The binder covered a surface of helices and loops, rich in aromatic and acidic side chains, on a DUF5071 domain-containing protein from Eubacteriales. All structures and binding outcomes here were computational predictions from a model, not measurements.

Target sequence: MILNDSMYKIEEIYNKLNCNNSVETQSEGKKLARNILDLSLLIQPDDAMMAWENCAVVLSEKSDGELAPYSEKLLEWLQDINWDGAQIILNRLKHCYDERLAISLEKAVADAQKMPQEYGLMWLDYLSELLDNTVITNKLSRKTAALLQKHYHNWTFWYEE

Starting minibinder: MAGEFLRKLLSAIGPEDQREAKKALAKAFLEFYEKGHREEDIDKLVDVVIEILRERGVPEEKISDREALRSYVRYAYLTYLRAKGLKPRRR

Backbone model:
């Protein structure tokens, strides 16, 4: 093992976090990942998609203050709720009360409106679940809150009679 | 809003045909899901949607833009799955 080779070490952590590993190996990976200071390494790491769910678990254990600098990237993880870890991150952000999340949410809503139609609409649908977080949504502009409200639980079409 | 797209398309036909088209669309979406189709197979679903809309009398000019329709069918399908508590099949 080469000490201080962060690239070698991080890849070994991702290999342990792989959701196909034994419970014991995944647990070892999460123990190592909890010591990672640069949380960007746990946010949808490229070429380690099988680790994303366990990365999300570790991130969900961090404090509001530790997560807040990464709010923008965490909201981007919600672009497709089917992505591994995305539901875990959404649930965590419903209970994140740092005002930087509100700032990032304003930006995410604006960005979603500029995306190709179906992708932006899907992202707005998932972002609208954060209306359950009244601390954060009370800090949103009236325009942003109103747009999210239109997306909130908008699938009622399929069970209207 | 996925529901608004479908309501706009169906507004061109009478209420009974709207209701029957909605039932047929829901059935088609569920069958597509249960057969294990992934999003890359979405054009198969678009073909079925077009057939349903034609059968119920939706004017051809409302369904002639296949690229736009594909985008909306994909979105409508995904919101259907959310309504049913189903997770989309990906890779």
């Amino acid at each position: 093992m080469i000490l201080n080779d962060s690239m070698y070490k991080i890849e070994e952590i991702y290999n342990k976090l792989n959701c196909n590993n034994s419970v014991e190996t995944q647990s070892e990976g999460k123990k190592l990942a909890r010591n990672i200071l640069d949380l960007s390494l746990l946010i949808q790491p490229d070429d380690a998609m099988m680790a994303w769910e366990n990365c999300a678990v570790v991130l969900s254990e961090k404090s509001d203050g530790e997560l807040a600098p990464y709010s923008e990237k965490l909201l981007e993880w919600l672009q497709d709720i089917n992505w591994d870890g995305a539901q875990i991150i959404l649930n965590r952000l419903k209970h994140c009360y740092d005002e930087r999340l509100a700032i990032s949410l304003e930006k995410a809503v604006a960005d979603a409106q500029k995306m190709p139609q179906e992708y932006g609409l899907m992202w707005l649908d998932y972002l609208s679940e954060l209306l359950d977080n009244t601390v954060i949504t009370n800090k949103l502009s009236r325009k942003t809150a109103a747009l999210l409200q239109k997306h909130y639980h908008n699938w009622t079409f399929w069970y209207e009679e | 809003m996925a529901g608004e797209f479908l309501r706009k398309l169906l507004s061109a036909i009478g209420p009974e045909d709207q209701r029957e088209a909605k039932k047929a669309l829901a059935k088609a979406f569920l069958e597509f899901y249960e057969k294990g189709h992934r999003e890359e197979d979405i054009d198969k679903l678009v073909d079925v949607v077009i057939e349903i809309l034609r059968e119920r009398g939706v004017p051809e000019e409302k369904i002639s833009d296949r690229e736009a329709l594909r985008s909306y069918v994909r979105y409508a399908y995904l919101t259907y799955l959310r309504a049913k508590g189903l997770k989309p099949r990906r890779r």

The starting design, which the model could not dock with confidence, served as the first lead. Each candidate added binder mutations to the current lead and was compared with it.

## Candidate 1: Y75F and R90N

Together, Y75F and R90N ranked lower. One removed a hydroxyl from the binder's fifth helix, the other a positive charge from its tail. Neither design had a reliable pose, so contacts could not explain the drop.

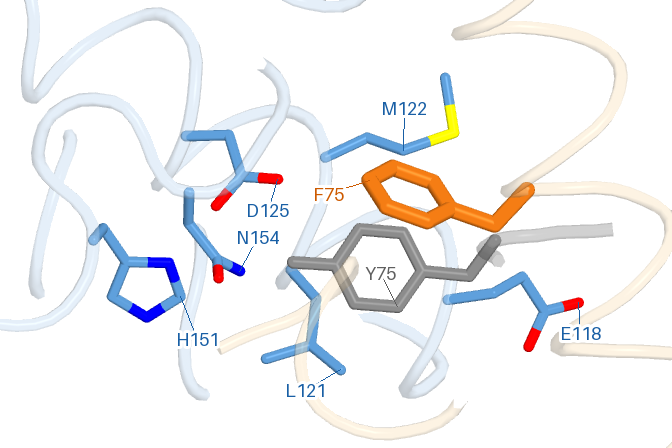
Y75F near target Glu118, Leu121, Met122 and Asp125, with the old side chain gray, the new one orange and target residues blue. The close-ups each come from a single predicted structure, whose polar contacts are dashed; the text counts only contacts that most of the models share.

## Candidate 2: Y75L and T79D

Y75L with T79D was less likely to bind, by the model. The fifth helix lost an aromatic ring and gained an acid, but the placement stayed uncertain and neither mutation could be singled out.

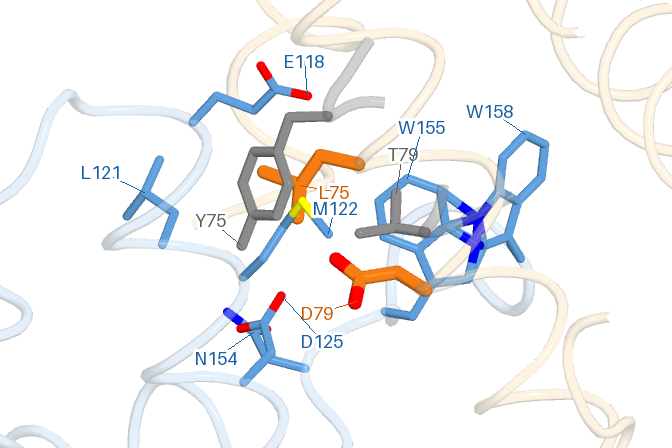
Y75L and T79D near target Met122, Asp125, Asn154, Trp155 and Trp158.

## Candidate 3: G3S

G3S left the ranking about level. The new serine, in the first helix, rested against target Phe157, but this brought no clear advantage and the starting design stayed.

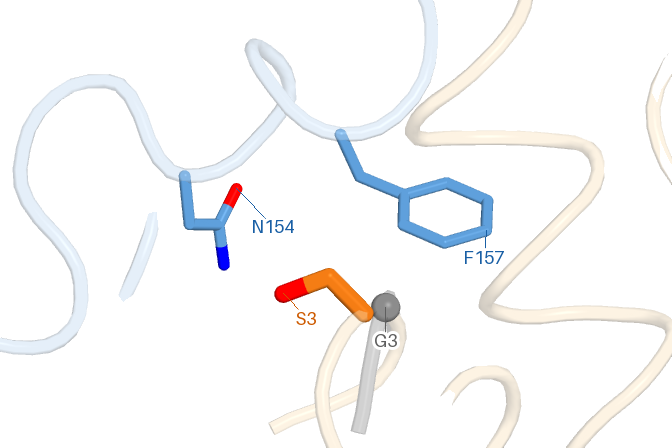
G3S beside target Asn154 and Phe157.

## Candidate 4: A2Q and K22R

A2Q and K22R were predicted to destabilize the complex. They enlarged side chains in the first and second helices, but with no trustworthy pose the cause remained unknown.

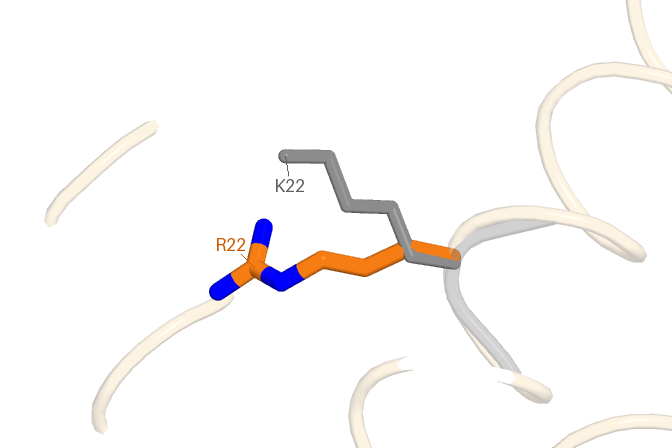
K22R in superposed designs, with no target residue close enough to draw.

## Candidate 5: F5T and E39D

The pair F5T and E39D ranked higher and became the current lead. The binder now had a defined placement, with Thr5 in the first helix grazing target Glu118 and Leu121, and Asp39 in a loop brushing target Asn82. Such light contacts hardly explained the gain. Shedding the bulky phenylalanine may have helped the binder settle, but the mutations were never separated.

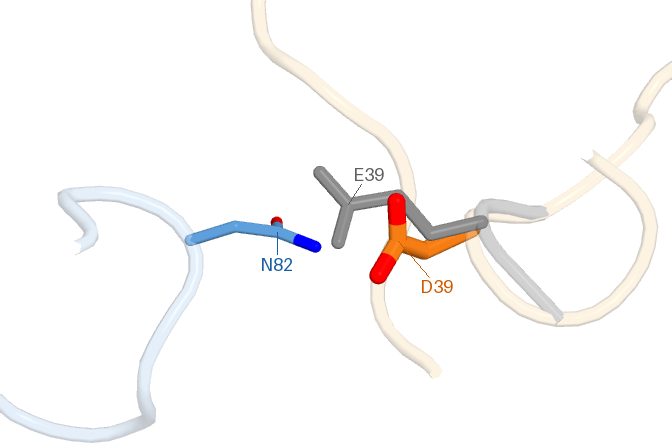
E39D beside target Asn82, with the designs superposed.

## Candidate 6: Y75W

By the model, Y75W made binding less likely. In the current lead, binder Tyr75 lay against target Glu118, Leu121, Met122 and Asp125, and hydrogen-bonded to that aspartate. With tryptophan the pose became uncertain, perhaps because the larger ring could not reproduce both the fit and the bond.

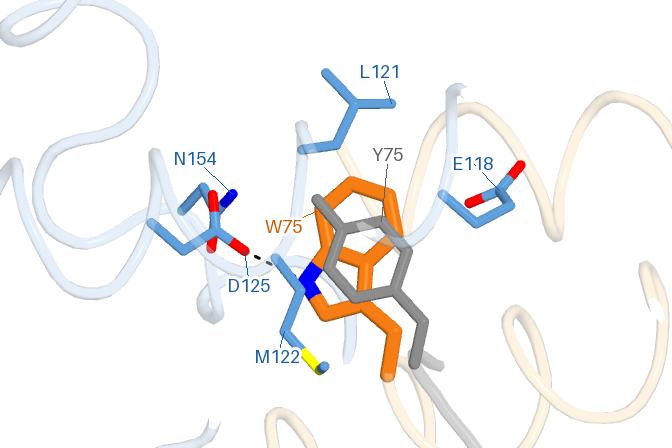
Y75W among target Glu118, Leu121, Met122 and Asp125.

## Candidate 7: T79N

T79N was predicted to stabilize the complex and was carried forward. Threonine, in the fifth helix, had simply leaned on target Trp155. Asparagine kept that contact and added hydrogen bonds to target Trp158 and the backbone of Asn154. Its amide reaches farther and can both donate and accept, which probably suited the polar groups among these rings.

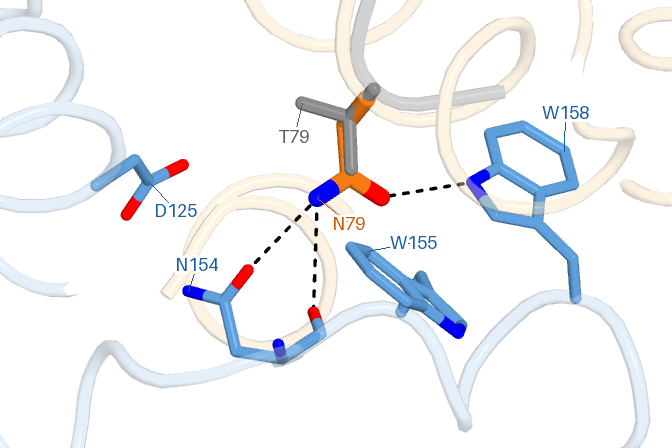
T79N near target Asn154, Trp155 and Trp158.

## Candidate 8: A26G and A83G

A26G with A83G ranked far lower, and the model lost confidence in the pose. Binder Ala26, in the second helix, had touched target Trp158. Ala83, in the fifth, had nestled against target Trp155, Trp158 and Tyr159, its backbone hydrogen-bonded to Tyr159. Glycine removes a methyl group and loosens a helix, and either effect, at either position, might have mattered in this design.

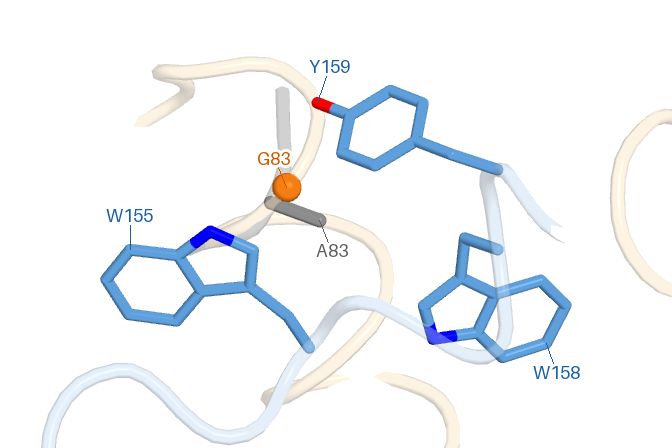
A83G near target Trp155, Trp158 and Tyr159, with the designs superposed.

## Candidate 9: S71K

With S71K, the binder was much less likely to bind, by the model. Ser71, in the fifth helix, had only skimmed target Gln117, Glu118 and Tyr119, yet lysine left no dependable pose. A nearby glutamate might seem to invite a positive charge, but there may have been too little room for the long side chain.

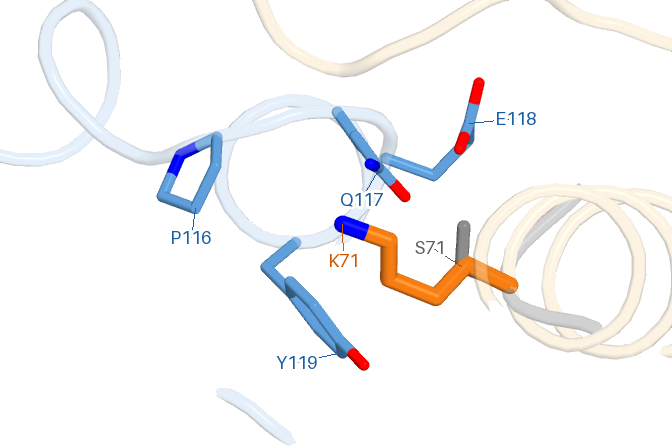
S71K near target Pro116, Gln117, Glu118 and Tyr119, with the designs superposed.

## Candidate 10: G3V

G3V ranked lower. Valine pressed against target Phe157, which glycine had only grazed, but binder Ala83 lost its contact with target Trp158. The branched side chain may have shifted the binder, trading one contact for another.

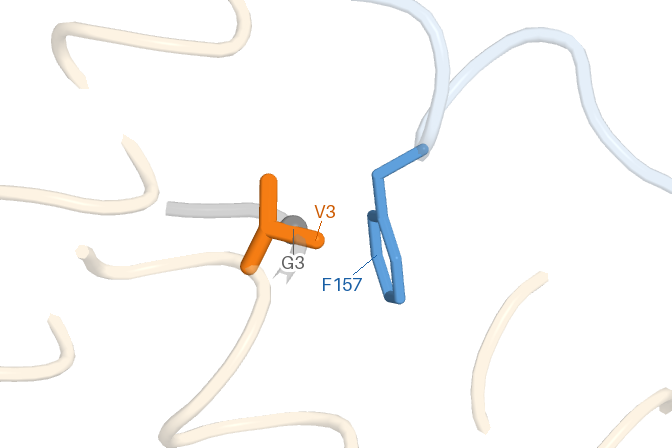
G3V beside target Phe157.

## Candidate 11: A83E

For A83E, the model predicted a large destabilization. Alanine had fitted against target Trp155, Trp158 and Tyr159, whereas glutamate gave no convincing pose. A longer, charged side chain would probably crowd these rings and be costly to pull out of water.

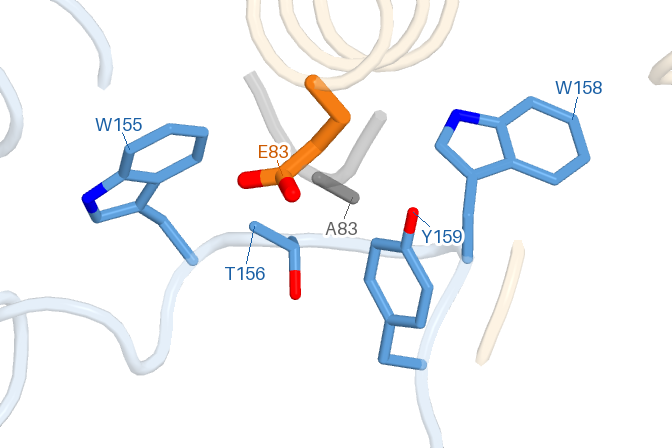
A83E among target Trp155, Trp158 and Tyr159.

## Candidate 12: Y72I

Y72I was more likely to bind, by the model, and joined the current lead. Tyr72, in the fifth helix, had rested on target Glu118, while isoleucine made no consistent contact with the target. The contacts therefore did not explain the gain, although a smaller side chain might have let the helix sit more comfortably.

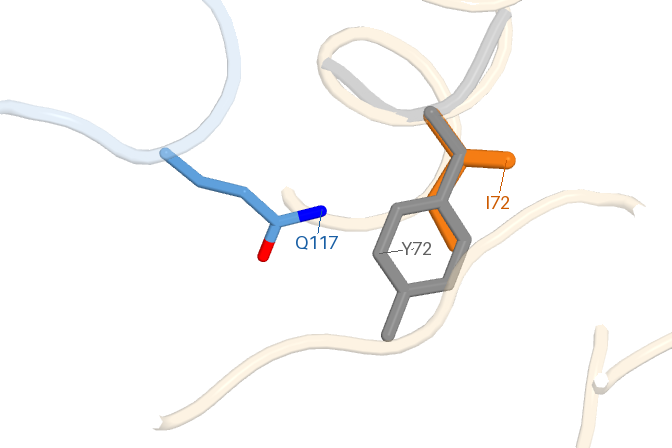
Y72I near target Gln117, with the designs superposed.

## Candidate 13: A76L

A76L ranked higher and was kept. Alanine, in the fifth helix, had scarcely reached target Trp158, whereas leucine packed against it, plausibly filling space beside the ring with nonpolar surface. The first helix's contacts changed too: binder Ala2 met target Phe157, while binder Arg7 lost both its contact with that ring and its salt bridge to target Glu160.

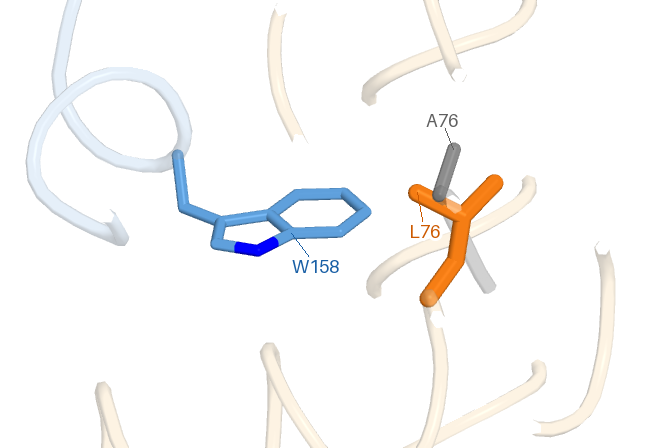
A76L beside target Trp158.

## Candidate 14: Y75V

Y75V was predicted to destabilize the complex severely. No reliable pose remained once binder Tyr75 was replaced. Valine was probably too short to span the target patch of Glu118, Leu121 and Met122, and its side chain could not hydrogen-bond to Asp125.

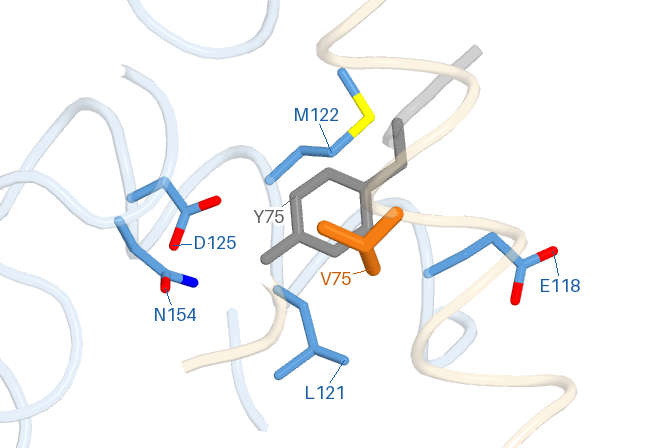
Y75V near target Glu118, Leu121, Met122 and Asp125.

## Candidate 15: Y75R

Y75R ranked far lower. Arginine could in principle have paired with target Asp125, as tyrosine's hydroxyl had, but the docking became uncertain. Alongside the other replacements here, this suggested that the site favored tyrosine's particular combination of a flat ring and a well-placed hydroxyl.

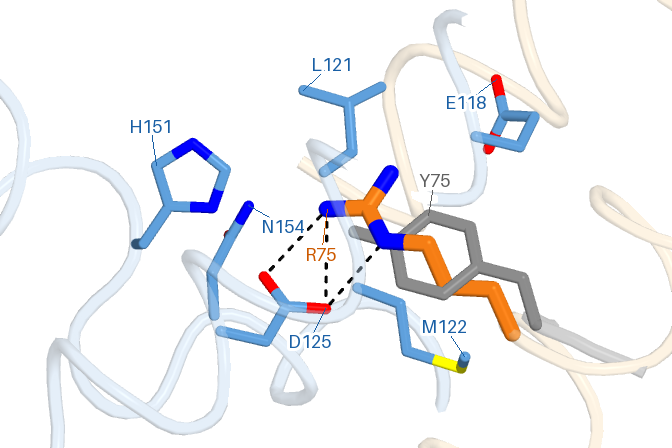
Y75R among target Glu118, Leu121, Met122 and Asp125.

## Candidate 16: G3S and E20K

G3S combined with E20K was predicted to stabilize the complex and became the current lead. Where glycine had brushed target Phe157, Ser3 packed on it and hydrogen-bonded to target Asn154 through both side chain and backbone. Binder Met1 also met Asn154, and the Ala2 backbone bonded to it, while Asn79 gave up its bond there.

Position 20, in the second helix, made no lasting target contact with either charge. The contacts pointed toward serine, but G3S alone had been neutral in the starting design, and a contribution from Lys20 could not be excluded.

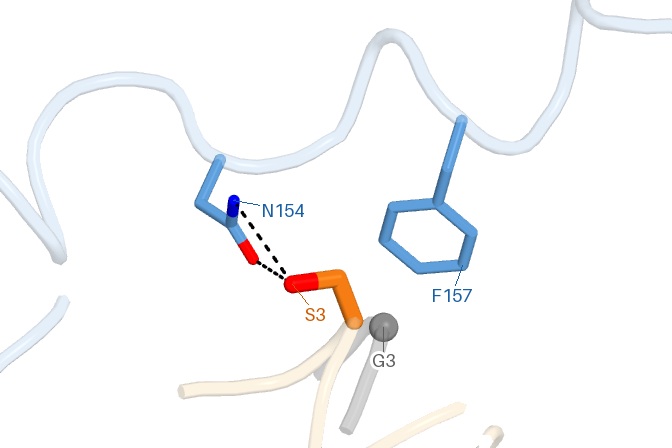
G3S next to target Asn154 and Phe157.

## Candidate 17: A26G and A83G

A26G with A83G left the predicted stability about unchanged, and the current lead stayed. Gly26 only grazed target Trp158. Gly83 lost alanine's packing on target Trp155 and Tyr159 but kept the backbone bond to Tyr159, and binder Pro88 gained a contact with target Asn82. The same pair had been very costly in candidate 8, so the mutations adopted since may have made these methyl groups dispensable.

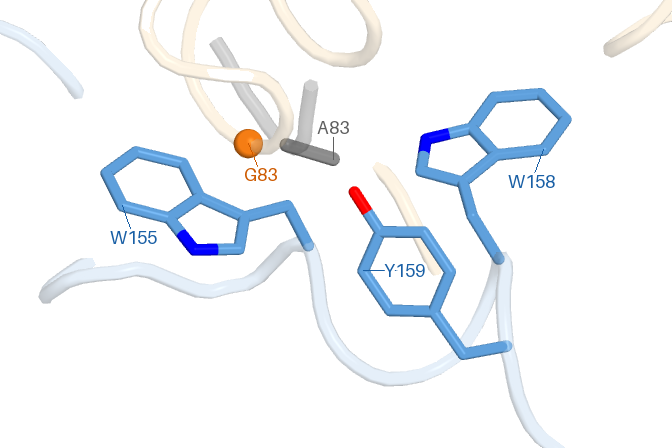
A83G near target Trp155, Trp158 and Tyr159.

## The final design and the target's preferences

Candidate 16 was the best overall, carrying G3S, F5T, E20K, E39D, Y72I, A76L and T79N. It ranked far higher than the start, and its predicted interface was confident.

Final sequence: MASETLRKLLSAIGPEDQRKAKKALAKAFLEFYEKGHRDEDIDKLVDVVIEILRERGVPEEKISDREALRSIVRYLYLNYLRAKGLKPRRR

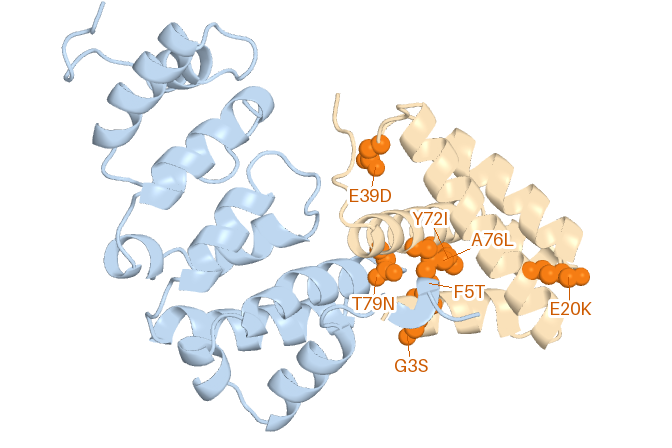
The whole final complex, with the target pale blue, the binder pale orange and side chains that differ from the start as orange spheres.

The predictions favored a binder whose fifth helix carried much of the interface, with Tyr75 lying across target Leu121 and Met122 and bonding to Asp125. Around target Trp158, they favored nonpolar bulk at binder position 76 and an amide at 79, with Ala26, Phe29 and Tyr80 also packing on that ring. Small side chains suited binder position 83, beside target Trp155 and Tyr159, and position 71, beside Glu118. At position 3, a small polar residue appeared to suit target Asn154 and Phe157.

Binder arginines also formed modelled salt bridges: Arg74 with target Asp80, Arg82 with Glu129, Arg90 with Glu53 and Asp84, and Arg91 with Asp84. None was tested alone.

The predictions disfavored replacing Tyr75, putting valine at 3, or introducing lysine at 71 or glutamate at 83. They also preferred isoleucine to tyrosine at 72, and threonine to phenylalanine at 5, though the latter was tested only together with E39D.